# Side-chain replacements in a minibinder against ribosomal protein uL11B

A protein surface rich in proline, glycine and alanine poses a chemical problem: it offers few large side chains to grip, and much of its polar character lies in the backbone. The site considered here, on large ribosomal subunit protein uL11B from Halalkalibacterium halodurans, combined such residues with a few larger aliphatic, polar and charged ones. The binder was a helical minibinder of 72 residues.

Target sequence: MEKVIKQIVTINLEAGKANPAKVGKDLAPTGINLLGFCNQYNEMTKLQLGLVVPAKITIYEDRSFNVKLKTPPAAFLLKKYAGVEKGAAQPGKEVVGSITTQQLRTIAEIKLPDLNTTSIDRAMKIIAGTARNMGINIEDD

Starting binder sequence: GLEELIEMARDKLNFIQSAYDQMEMLRGMNPDELSDEDREEVVGILQEQADMAEEELEELLEMIEEERRRNQ

Here is the predicted structure of the unmutated complex.
């Protein structure tokens, strides 16, 4: 496509739960079709329900758009797998939950495309650091 | 210049038309898909954007008329 990019907007949405009211303040000024975006996002994310899946929206001068999905935030994935709602108030002194090494690998694989590395081992170390900062232990499988 | 002003006015007209088209589509939506409260909120946001764009369009049309008088 030889279309000219007018702007790029990134928003955090729950998979399958986009609606015009949730995106209206961010996207109405751009002039794109709000319901059209929501329908496309929900279809693209229907297999990822329960996750936050950020959307990068490239908006062209004719107000058409292209949607590219990003991986969910690591903190959200860690809380979901550990079964906790909040991280520790005092990381390093209290543990609020735990995940297994296999769950850590799964989270790292999901996040790998958004991380500044191609190594799964490095990705796992990055995610483990985030878990430690939240009070989430990594247990052996 | 005049051509730039006309392009800006055309862009505002397209924006305004899109906003009203979306408002009409929302009025026809099933309440199960979007609650009445959410629908009213989005319609209000779209109406505000359309109102702002209409004011900007009137300013552009005045600028276009002035530019044409200068270029006669």
């Amino acid at each position: 496509m030889e279309k000219v990019i007018k702007q790029i907007v990134t928003i955090n949405l729950e998979a399958g739960k986009a609606n015009p009211a949730k995106v209206g303040k961010d996207l109405a000024p751009t002039g794109i079709n709000l319901l059209g975006f929501c329908n496309q996002y929900n279809e693209m994310t229907k297999l990822q329900l329960g996750l936050v899946v950020p959307a990068k929206i490239t908006i062209y001068e004719d107000r058409s758009f292209n949607v590219k999905l990003k991986t969910p935030p690591a903190a959200f994935l860690l809380k979901k797998y550990a079964g906790v709602e909040k991280g520790a108030a005092q990381p390093g002194k209290e543990v609020v939950g735990s995940i297994t090494t296999q769950q850590l690998r799964t989270i790292a694989e999901i996040k790998l495309p958004d991380l500044n590395t191609t190594s799964i081992d490095r990705a796992m170390k990055i995610i483990a650091g985030t878990a430690r900062n939240m009070g989430i232990n990594i247990e052996d499988d | 210049g005049l051509e730039e002003l006309i392009e800006m006015a055309r862009d505002k007209l397209n924006f305004i038309q899109s906003a009203y088209d979306q408002m009409e589509m929302l009025r026809g939506m099933n309440p199960d898909e979007l609650s009445d409260e959410d629908r009213e909120e989005v319609v209000g946001i779209l109406q505000e954007q359309a109102d702002m764009a209409e004011e900007e369009l009137e300013e552009l049309l005045e600028m276009i008329e002035e530019e044409r008088r200068r270029n006669q």

All complexes were modeled and all binding outcomes predicted from them, with nothing measured. Each step applied one or two replacements to the best design so far, called the template, and was compared with it. Residues belong to the binder unless marked as the target's.

Step 1. D11E, in helix 1, was predicted to be neutral. The replacement kept the negative charge and lengthened the side chain by one methylene group. Neither design could be placed reliably on the target, so there were no contacts to compare, and the starting design remained the template.

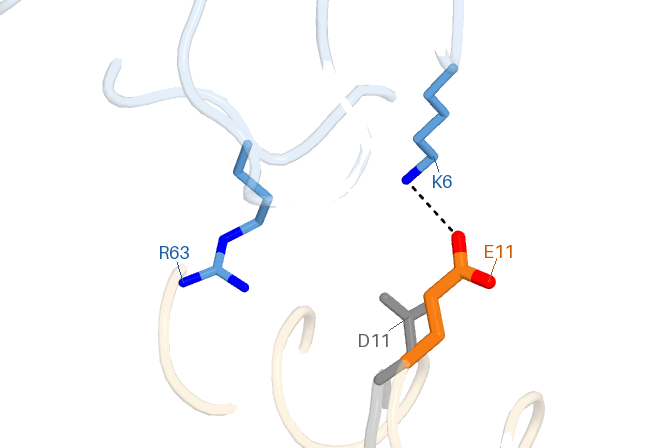
D11E with target K6 and R63, showing the old side chain in gray, the new one in orange and target residues in blue. Each close-up shows one of several predicted models, with close polar atoms joined by dashes; the text counts only contacts that most of the models share.

Step 2. V43I and E56Q, made together in helix 2, left the ranking about the same. One enlarged a branched hydrophobic side chain and the other removed a charge. The binding geometry was still unresolved, and neither was kept.

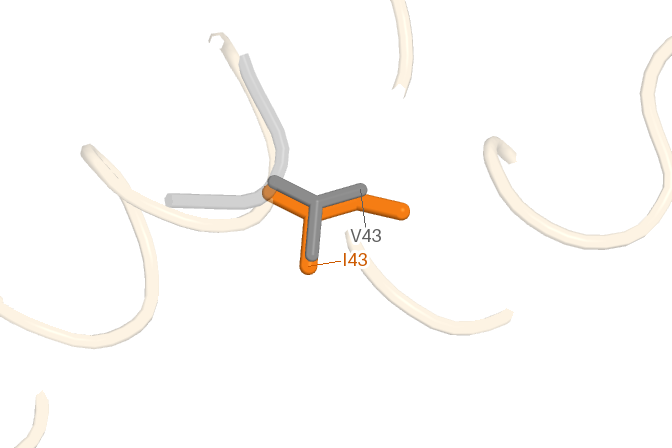
V43I, with no target residue close enough to be drawn.

Step 3. M25V, in helix 1, ranked better. The methionine design had lacked a dependable placement, whereas the variant settled with V25 just grazing target L35. So slight a contact hardly explained the gain; the shorter, less flexible side chain may have let the surrounding surface approach the target. This variant became the template.

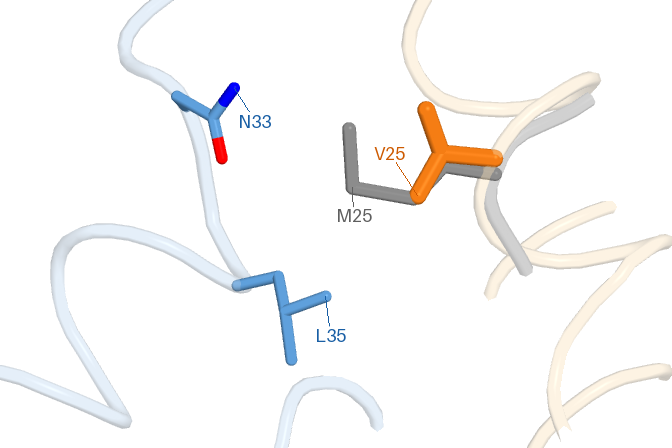
M25V with target N33 and L35.

Step 4. A53G, in helix 2, made no appreciable difference in silico. Neither residue was in consistent contact with the target. Elsewhere, D11 gained a salt bridge with target K6 and S18 a hydrogen bond to the backbone of target G31, but these brought no net advantage, and the template stood.

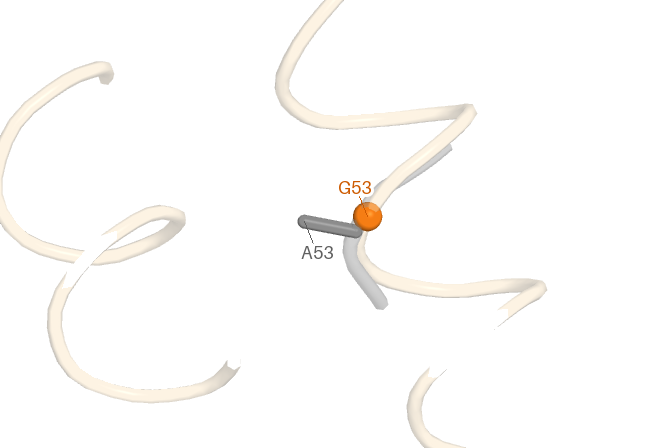
A53G, with no target residue near enough to show.

Step 5. E55R, in helix 2, ranked level with the template. Neither glutamate nor arginine engaged the target steadily, which probably explained why a full charge reversal was tolerated. E55 was retained.

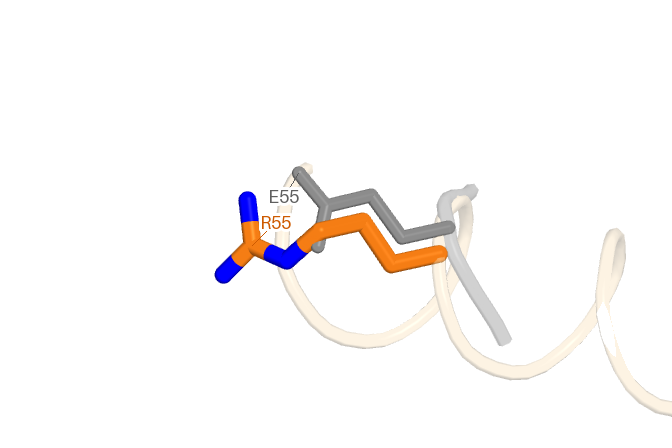
E55R, with no target residue within drawing range.

Step 6. Q49H, in helix 2, was predicted to leave binding unchanged. Glutamine had rested against target A28 and P29, while histidine met only the proline. F15 gained contact with target T30, and the links from D11 to target K6 and from S18 to target G31 appeared again. The gains and the loss may have offset one another, and the variant was not adopted.

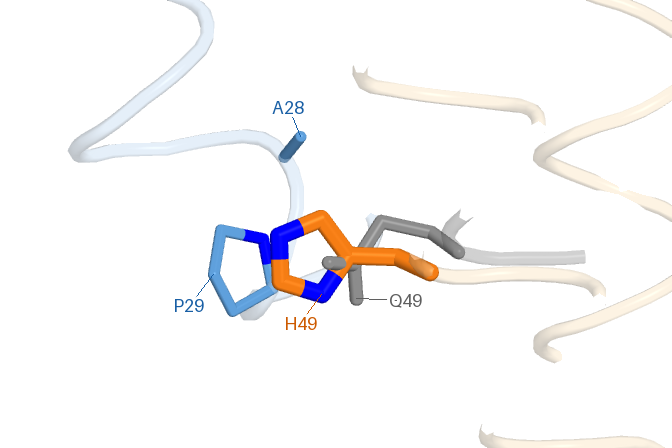
Q49H with target A28 and P29.

Step 7. Q49H combined with I64V, both in helix 2, slightly outperformed the template in silico. H49 again kept target P29 and gave up target A28, and S18 bonded to the backbone of target G31. Position 64 had no stable target contact with either side chain. Because Q49H alone had been neutral, the small gain pointed to an indirect effect of V64, alone or with the histidine. Both replacements were carried forward.

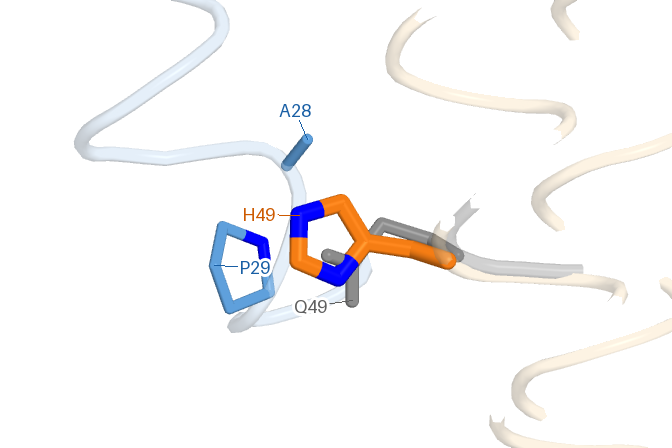
Q49H in the double replacement, with target A28 and P29.

Step 8. A53G, applied to the new template, was predicted to strengthen binding. Position 53 made no lasting contact before or after, so the interface offered no direct explanation. Glycine usually destabilizes a helix, but losing the methyl group may have allowed a small adjustment in helix packing. Given the neutral result in step 4, any such benefit apparently depended on H49, V64 or both. G53 entered the template.

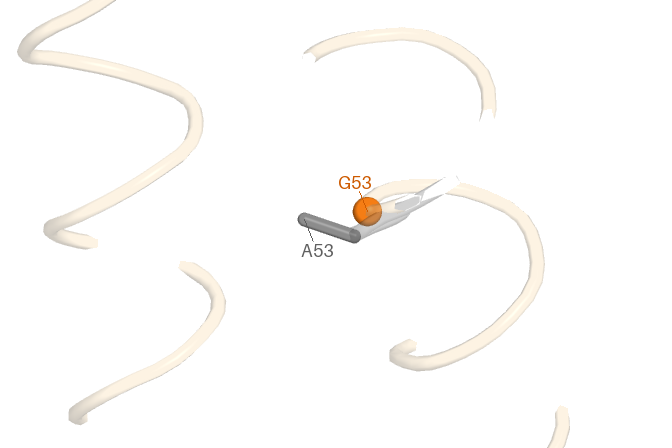
A53G, with no target residue close enough to appear.

Step 9. V42I, in helix 2, was predicted to be deleterious. Valine had lain against target P20, and isoleucine also reached target G24 and L34. Meanwhile, I45 lost its contact with target G24, and L46 lost target L34. The extra carbon seemed to take over surface that its neighbors had covered, perhaps wedging the helix away. V42 stayed.

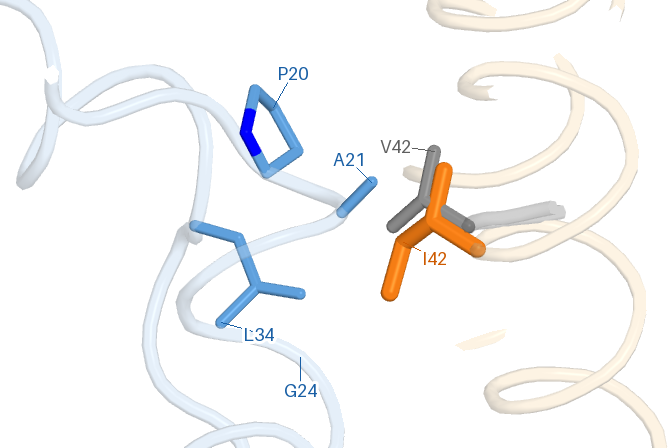
V42I with target P20, A21, G24 and L34.

Step 10. With A19L, in helix 1, the design was predicted to bind more tightly. Alanine had made no persistent contact, whereas leucine brushed target A28 and G31, and F15 gained packing against target T30. The longer hydrophobic side chain plausibly filled spare room over these small target residues. L19 was carried forward.

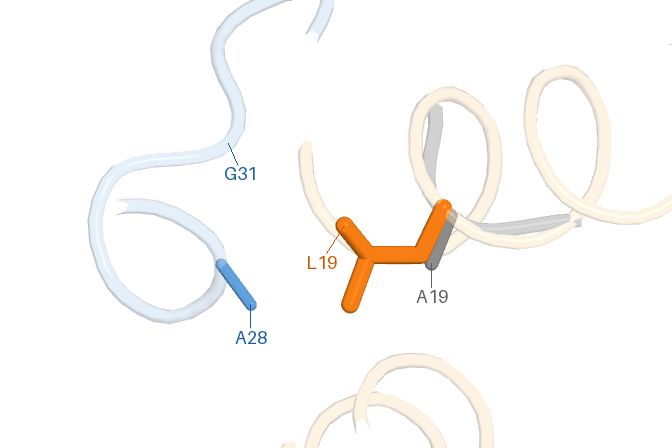
A19L with target A28 and G31.

Step 11. E7D and L26F, both in helix 1, were together predicted to be neutral. Neither acid at position 7 engaged the target. L26 had touched target P20, and phenylalanine extended this to target L35. E41 gained contact with target A21, but the loop residue M29 lost target L35. The template was unchanged.

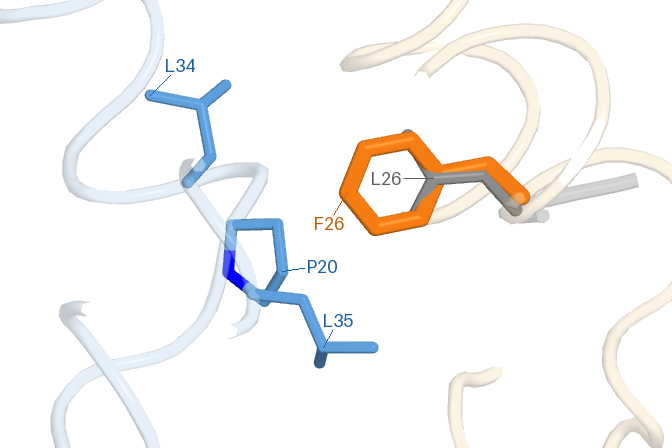
L26F in the double replacement, with target P20, L34 and L35.

Step 12. L26F alone ranked about the same as the template. The ring again spanned target P20 and L35 while M29 lost the latter, and this time F15 also lost target T30. The larger side chain appeared to redistribute packing without improving it, and L26 was kept.

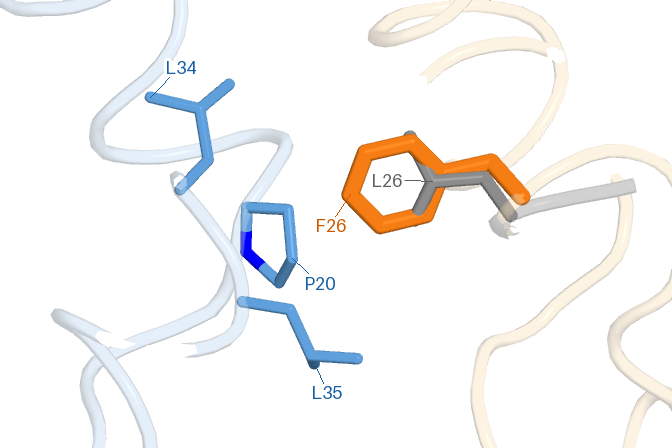
L26F with target P20, L34 and L35.

Step 13. H49F, in helix 2, ranked far worse. In the template, histidine lay against target A28 and P29; with phenylalanine, the complex could no longer be modeled with confidence. Glutamine and histidine had both been accommodated here, suggesting that the position needed some polarity or could not fit the larger ring. H49 was retained.

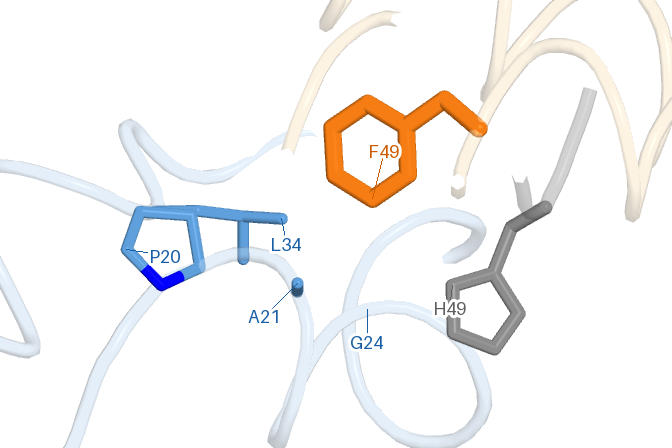
H49F, with the old binder laid onto the new pose and target P20, A21, G24 and L34 drawn.

Step 14. F15Y, in helix 1, underperformed in silico. Tyrosine preserved the packing against target P29, T30, G31 and R63 and added hydrogen bonds to the backbone of target A28 and P29. D38 also gained a hydrogen bond to target N19, and E41 a contact with target A21. These additions did not account for the decline, though the cost of stripping water from the hydroxyl may have exceeded what its bonds returned. F15 stayed.

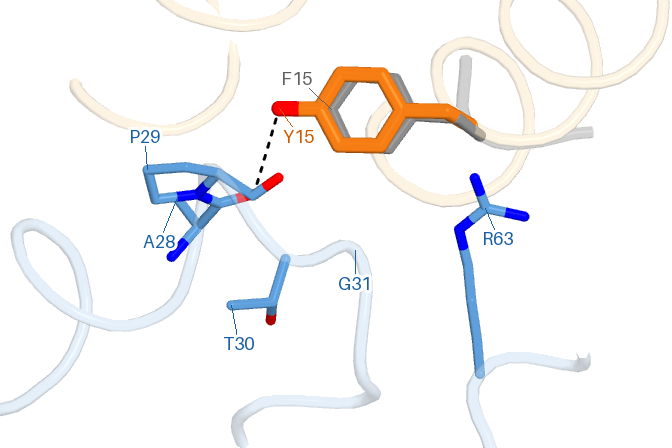
F15Y with target A28, P29, T30, G31 and R63.

Step 15. V64I, which restored the original residue in helix 2, was predicted to weaken binding. Neither side chain contacted the target steadily, yet I45 lost its packing against target K25. This isolated a preference for valine, consistent with step 7 and possibly transmitted through the binder's own helix packing. V64 was retained.

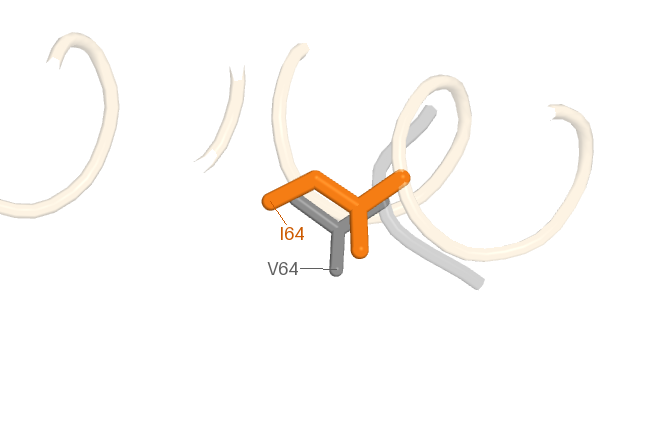
V64I, with no target residue near enough to be drawn.

The best design was the template established in step 10, carrying A19L, M25V, Q49H, A53G and I64V. It ranked far better than the starting design, although its interface was predicted with only moderate confidence.

Final binder sequence: GLEELIEMARDKLNFIQSLYDQMEVLRGMNPDELSDEDREEVVGILQEHADMGEEELEELLEMVEEERRRNQ

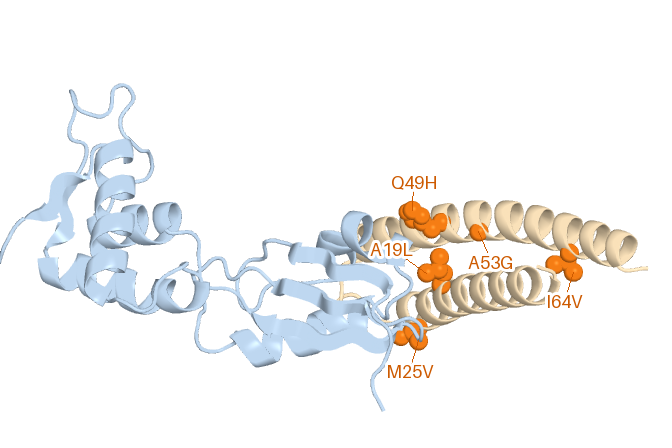
The whole final complex, with the target in pale blue, the binder in pale orange and side chains that differ from the start as orange spheres.

Overall, the predictions favored closely fitted hydrophobic packing supported by polar contacts. On helix 1, the nonpolar ring of F15 covered target P29 to G31 and R63, and the acidic D11 paired with target K6 and R63. Two polar side chains bonded to the target backbone, S18 at G31 and Q22 at I32 and L34. Aliphatic L26, L34 and V42 of the binder gathered around target P20, with M29 on target L35. Along helix 2, D38 met target A21, I45 covered target G24 and K25, L46 met target A28, and the polar H49 lay on target A28 and P29. Several of these positions were never varied, so their roles rested on the model alone.

The predictions also favored leucine at 19, valine at 25 and, away from the interface, the smaller G53 and V64, with glycine helping only in the later background. They gave no reward for an aromatic ring at 26, and they disfavored extra bulk at 42 or 64, a hydroxyl on the ring at 15 and, most strongly, phenylalanine at 49.